Scientist: The target is the histidine phosphotransfer (Hpt) domain of a Desulfoluna signal transduction histidine kinase.

Target sequence: MDLKAIGEDLGLEESEFLEIVELFLETAEADITRLKQAIDGHDMQTLTEAAHSLKGSAGNLGFTEIYRLSKEIETAAREHTLDSLGPVLDSIETLKGDIQDALNAKTA

Starting minibinder: SNEELERVFEEAKREGLSRRETLKALQDALGDIVDELVAELDDDSEEADRRIIALYQALNRVIIELLRRLR

Predicted starting complex, target first:
């Protein structure tokens, strides 16, 4: 994950972009927690809402794969097809972890 | 729209919001703009996804320009 390159594509200084990434990671952590709870409880409304929020946050920063994976969860919730969401959520968590690791390396 | 983002920026300035609070408000407004346009598309394809992400990028440039006015 190359946070400097992503920030440069948005025309931001590194410190400006890292500020935005920190906000994303906080929002994403909350949304992922809601996704897990909603899947466990078969709560389609919460699942739709959390996936929509994560999709918007990821799209805003150009995290394209998280955007697509979140859209998959949102669609599945509306269609009540939860059986295949475990791997999708695992992929989102891996990608978020990659972003967190990249941020930590910049601030360590 | 650029006008909506500018209106949100001026409101944040008038209310005395911090830089972080202003960024949050602008990103929320950006999300609302995109949600309205996506609802009109009625298109779930990967091509639509690419266009939506390009729209996010275009609107983020407006937010960047506005934030630089705070410096």
């Amino acid at each position: 994950m190359d946070l400097k390159a992503i920030g440069e594509d948005l025309g931001l200084e590194e410190s400006e972009f890292l500020e935005i990434v920190e906000l994303f990671l906080e929002t994403a952590e909350a949304d992922i927690t809601r996704l897990k709870q909603a899947i466990d409880g078969h709560d389609m409304q919460t699942l739709t809402e959390a996936a929509h929020s994560l999709k918007g946050s990821a799209g805003n920063l150009g995290f394209t794969e998280i955007y697509r994976l979140s859209k998959e969860i949102e669609t599945a919730a509306r269609e009540h097809t939860l059986d295949s969401l475990g791997p999708v959520l695992d992929s989102i968590e891996t990608l978020k972890g990659d972003i967190q690791d990249a941020l930590n390396a910049k601030t360590a | 729209s650029n006008e909506e983002l500018e209106r949100v920026f001026e409101e944040a300035k008038r209310e005395g919001l911090s830089r972080r609070e202003t960024l949050k408000a602008l990103q929320d407004a950006l999300g609302d703009i995109v949600d309205e346009l996506v609802a009109e598309l009625d298109d779930d394809s990967e091509e639509a996804d690419r266009r939506i992400i390009a729209l996010y990028q275009a609107l983020n440039r407006v937010i960047i320009e506005l934030l630089r006015r705070l410096r």

Colleague: All the structures and binding effects here are computed predictions, not measurements.

Scientist: The first trial is D49Q, in binder helix 3. Keep or toss?

Colleague: Toss; predicted binding worsens. Asp49 lies against target Tyr67 and Lys71 and forms a salt bridge with the lysine. Neutral glutamine cannot pair charges, which may explain the loss, though its position is uncertain.

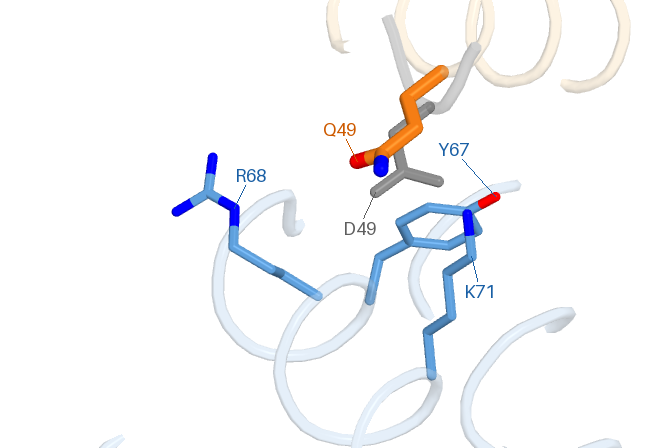
D49Q near target Tyr67 and Lys71, with the old side chain gray, the new one orange and target residues blue. Here and below, any dashes link polar atoms that lie close in one sampled model; some don't hold up in repeat predictions, and the text doesn't count them.

Scientist: True or false: L30N with G31H, in helix 2, changes binding very little.

Colleague: False; predicted binding improves, making this the template. Leu30 only grazes target Asn60, whereas Asn30 hydrogen-bonds to it. Gly31 has no steady contact, but His31 rests on target His52 and Gly56 and bonds to the His52 backbone. Either swap could be responsible.

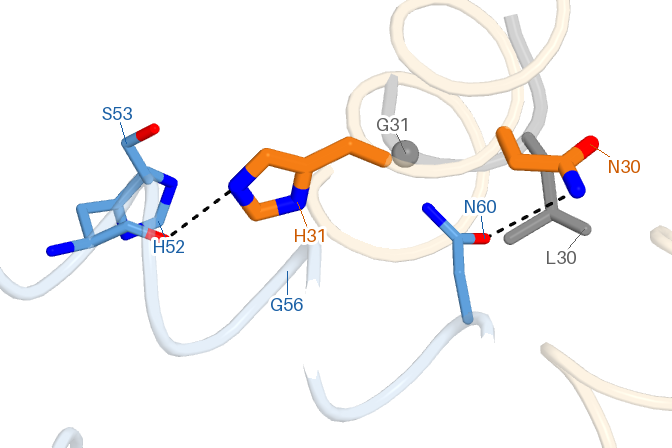
L30N and G31H near target His52, Gly56 and Asn60.

Scientist: Briefly, what is the expected effect of N60R with R68L, in helix 3?

Colleague: Expected to diminish binding greatly. Binder Asn60 hydrogen-bonds to the backbone of target Asn60, and binder Arg68 pairs with target Glu16. Leucine cannot keep that salt bridge, but neither replacement is placed reliably, so the cause stays open.

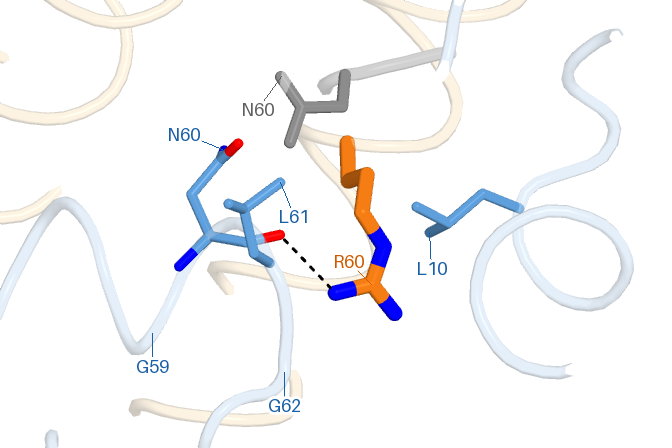
N60R near target Leu10, Asn60 and Leu61.

Scientist: Give me a call on K24L with Q27I, in helix 2: keep, cut, or indifferent?

Colleague: Cut; modelled binding worsens. Leu24 touches target Leu23 as Lys24 does. Gln27 sits against target Asn60 with a backbone hydrogen bond, while Ile27 hardly reaches it, a plausible source of the loss.

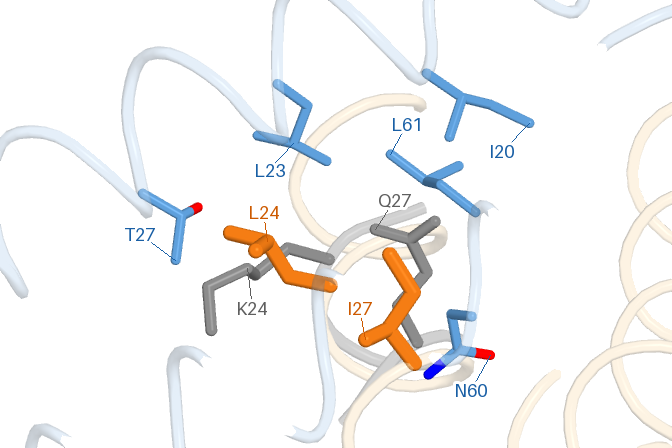
K24L and Q27I near target Leu23 and Asn60.

Scientist: What's the verdict on L23E, in helix 2?

Colleague: Unfavourable, with weaker predicted binding. Glutamate keeps leucine's contacts with target Ile20 and Leu23, but brings negative charge to this greasy patch, near target Glu19, which probably repels it. Binder Asn30 also loses its hydrogen bond.

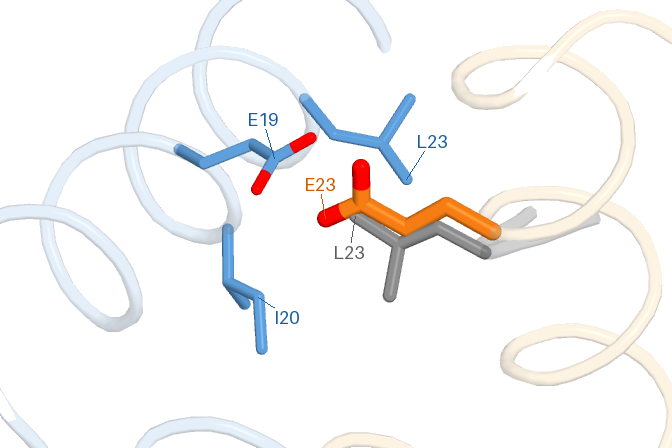
L23E near target Glu19, Ile20 and Leu23.

Scientist: H31N: keep or toss, binding-wise?

Colleague: Keep; computed binding improves, and this becomes the template. Asn31 gives up target His52, stays against Gly56 and hydrogen-bonds to target Asn60, perhaps a better partner for a short amide. Binder Glu46 also gains a salt bridge with target Arg68.

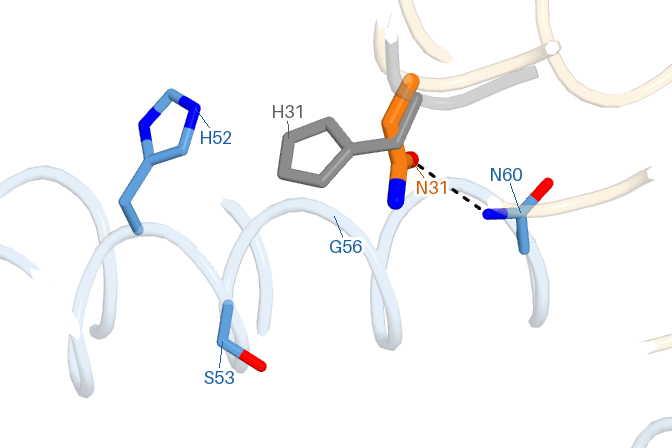
H31N near target His52, Gly56 and Asn60.

Scientist: True or false: Y56S, in helix 3, makes little difference.

Colleague: False; predicted binding deteriorates sharply. Tyr56 covers target Gly59 and Asn60, which little serine only brushes, probably leaving a gap. The Glu46 salt bridge and binder Asn60's hydrogen bond also disappear.

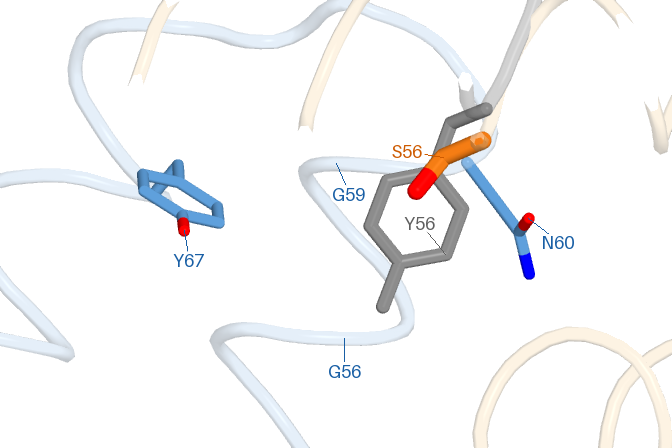
Y56S near target Gly59 and Asn60.

Scientist: What effect should I expect from N31Q?

Colleague: Expect diminished binding. The longer amide trades the hydrogen bond to target Asn60 for bonds to target His52, while still touching Gly56. Which partner it reaches may matter more than added contact.

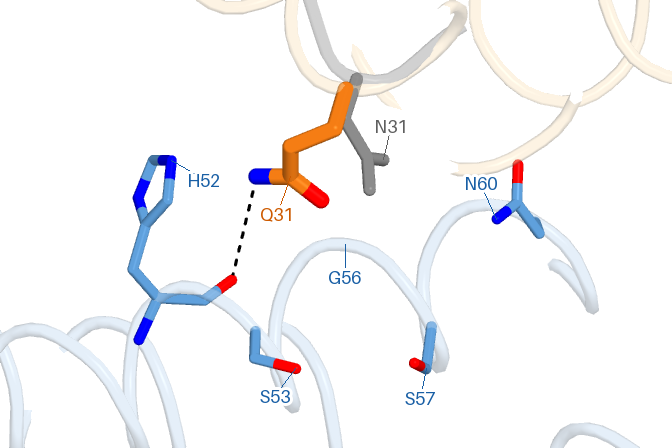
N31Q near target His52, Gly56 and Asn60.

Scientist: Your call on K24V: keep, cut, or indifferent?

Colleague: Cut; modelled binding is far worse. Valine still touches target Leu23, though binder Arg20 no longer does. The contacts hardly explain so large a drop; valine's poor fit in helices might contribute.

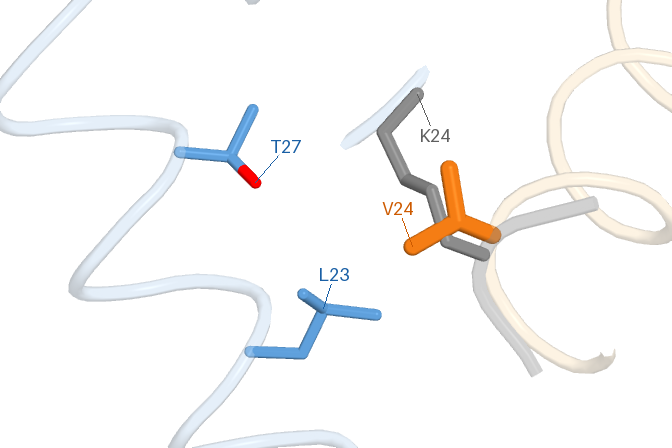
K24V near target Leu23 and Thr27.

Scientist: What's the verdict on Y56S together with N60L?

Colleague: Favourable: predicted binding improves, and both enter the template. Leu60 replaces asparagine's bond to the target backbone with packing against target Ile20 and Asn60. Ser56 now hydrogen-bonds to target Asn60, as does Gln27, although Asn30 lets go. Since Y56S alone fares badly on the same template, leucine appears to rescue it, perhaps by reseating the helix. Leu60 with Tyr56 remains untested.

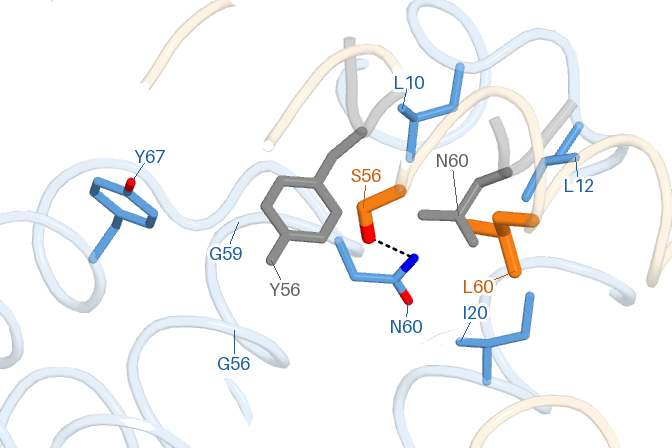
Y56S and N60L near target Ile20, Gly59 and Asn60.

Scientist: True or false: Q57H with R68D, in helix 3, leaves binding about the same.

Colleague: False; computed binding falls steeply. His57 stays on target Leu10 but shifts glutamine's hydrogen bond from the backbone of target Gly59 to that of Gly62. Asp68 turns a salt bridge with target Glu16 into a meeting of like charges. Repulsion is a likely contributor, though neither swap is tested alone.

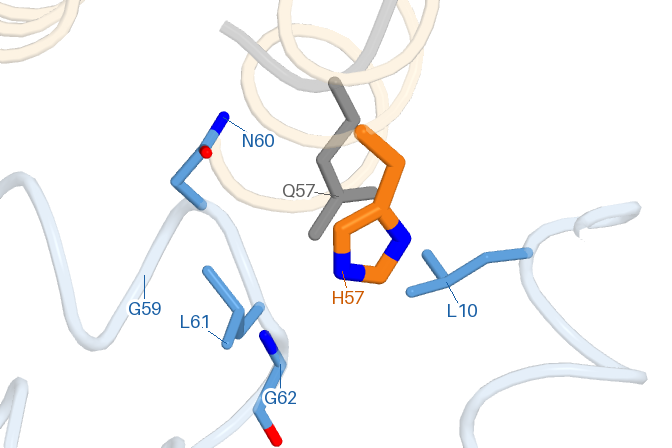
Q57H near target Leu10, Gly59 and Gly62.

Scientist: In short, what is expected of V38S, in helix 2, with L60H?

Colleague: Expected to weaken binding greatly. Val38 skims target His52, and Ser38 has no lasting contact. His60 keeps leucine's partners, but its polar ring may suit target Ile20 poorly. Binder Leu23, Lys24 and Gln27 all lose packing, while Asn30 and Asn31 regain hydrogen bonds.

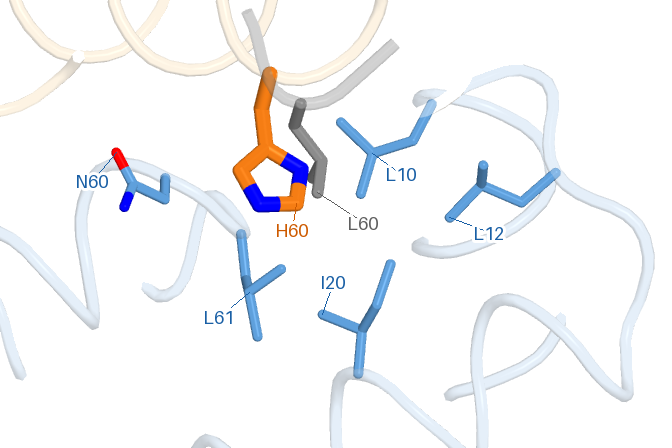
L60H near target Ile20 and Asn60.

Scientist: Keep, cut, or indifferent on Q27S with L60K?

Colleague: Cut; predicted binding is much worse. Gln27 and Leu60 together cover target Ile20, Leu23 and Asn60. Neither replacement has a dependable modelled position, so I can only suggest that serine is too short and lysine's charge is costly to bury.

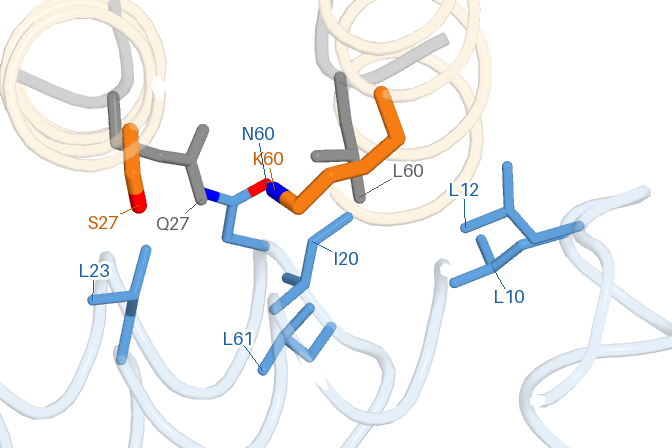
Q27S and L60K near target Ile20, Leu23 and Asn60.

Scientist: And the verdict on R20Y with N31H, in helix 2?

Colleague: Favourable: modelled binding improves, giving a new template. Arg20's salt bridges with target Glu22 and Glu26 give way to a ring lying across both and target Leu23, with a hydrogen bond to Glu26. Asn31 has no steady contact by now, whereas His31 meets target Ser57 and Asn60. The added packing may outweigh the lost salt bridges, including binder Asp44's with target Lys71, but neither swap earns sole credit.

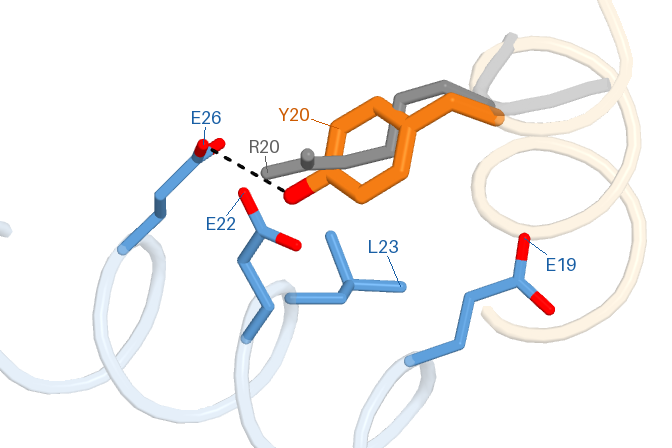
R20Y near target Glu22, Leu23 and Glu26.

Scientist: Y20K with Q27I: keep or toss?

Colleague: Toss; predicted binding worsens greatly. Lys20 forms a salt bridge with target Glu26 but lacks tyrosine's packing. Ile27 loses glutamine's hydrogen bond and scarcely reaches target Leu23 or Asn60. Both losses could matter.

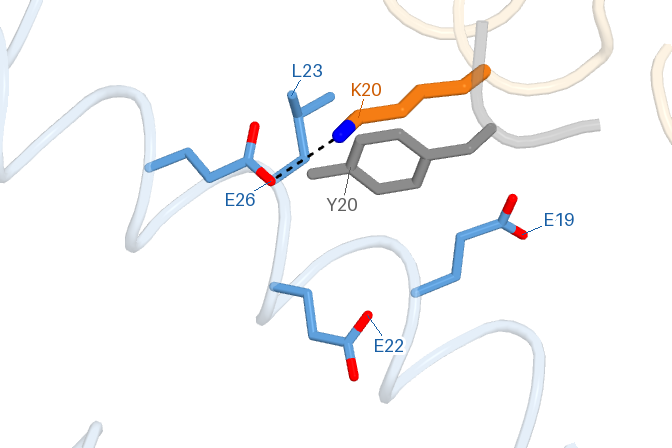
Y20K near target Glu22, Leu23 and Glu26.

Scientist: True or false: Q27F with H31S changes binding very little.

Colleague: False; computed binding deteriorates badly. Phe27 spreads over target Ile20, Leu23, Ser57, Asn60 and Leu61, but bonds to Asn60 only through its backbone. Ser31 exchanges histidine's packing for a hydrogen bond to that asparagine. Binder Asp49, Ile53 and Ser56 lose contacts, so the bulky ring may displace helix 3.

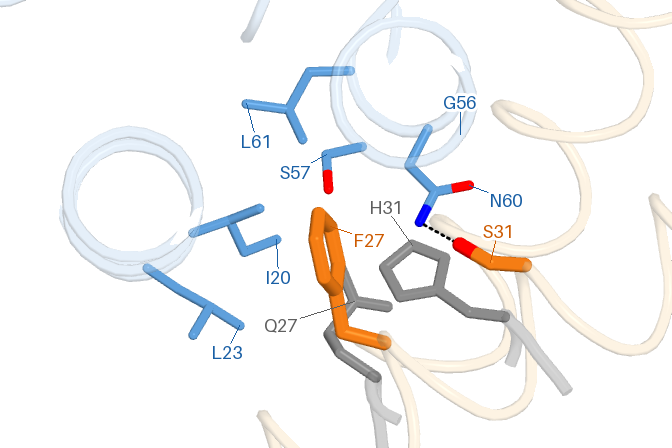
Q27F and H31S near target Leu23, Ser57 and Asn60.

Scientist: Which design ranks best overall?

Colleague: The template carrying R20Y, L30N, G31H, Y56S and N60L. Its predicted binding is far better than the start's, and its interface is modelled with confidence.

Final sequence: SNEELERVFEEAKREGLSRYETLKALQDANHDIVDELVAELDDDSEEADRRIIALSQALLRVIIELLRRLR

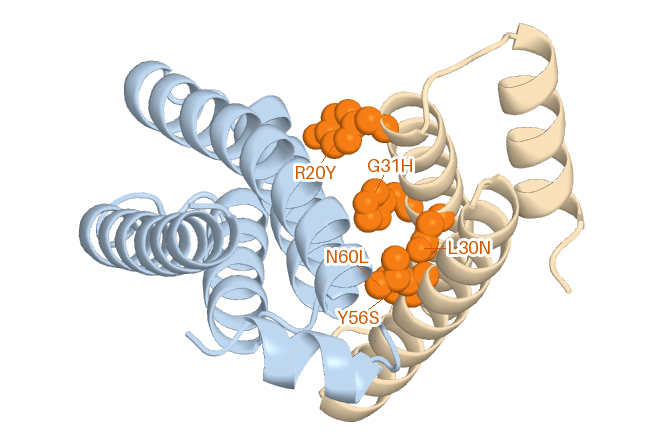
The final complex, with the target pale blue, the binder pale orange and side chains that differ from the start as orange spheres.

Scientist: So what does this target want from a binder?

Colleague: The predictions favour hydrophobic cover for target Ile20 and Leu23, supplied by binder Tyr20, Leu23 and Leu60 and the long side chain of Lys24. Around target Asn60, they favour polar residues that fit closely: Gln27, Gln57 and, when Leu60 accompanies it, Ser56. Binder position 31 takes asparagine or histidine, apparently depending on its neighbours. Complementary charges complete the interface, with binder Arg19 and Arg68 facing target Glu19 and Glu16, and binder Asp49 facing target Lys71.

On the binder, the predictions argue against acids at 23 or 68, valine at 24, and glutamine at 31 or 49. Every design replacing Gln27, or putting histidine, lysine or arginine at 60, also ranks lower, although those swaps, like the acid at 68, always come paired with another.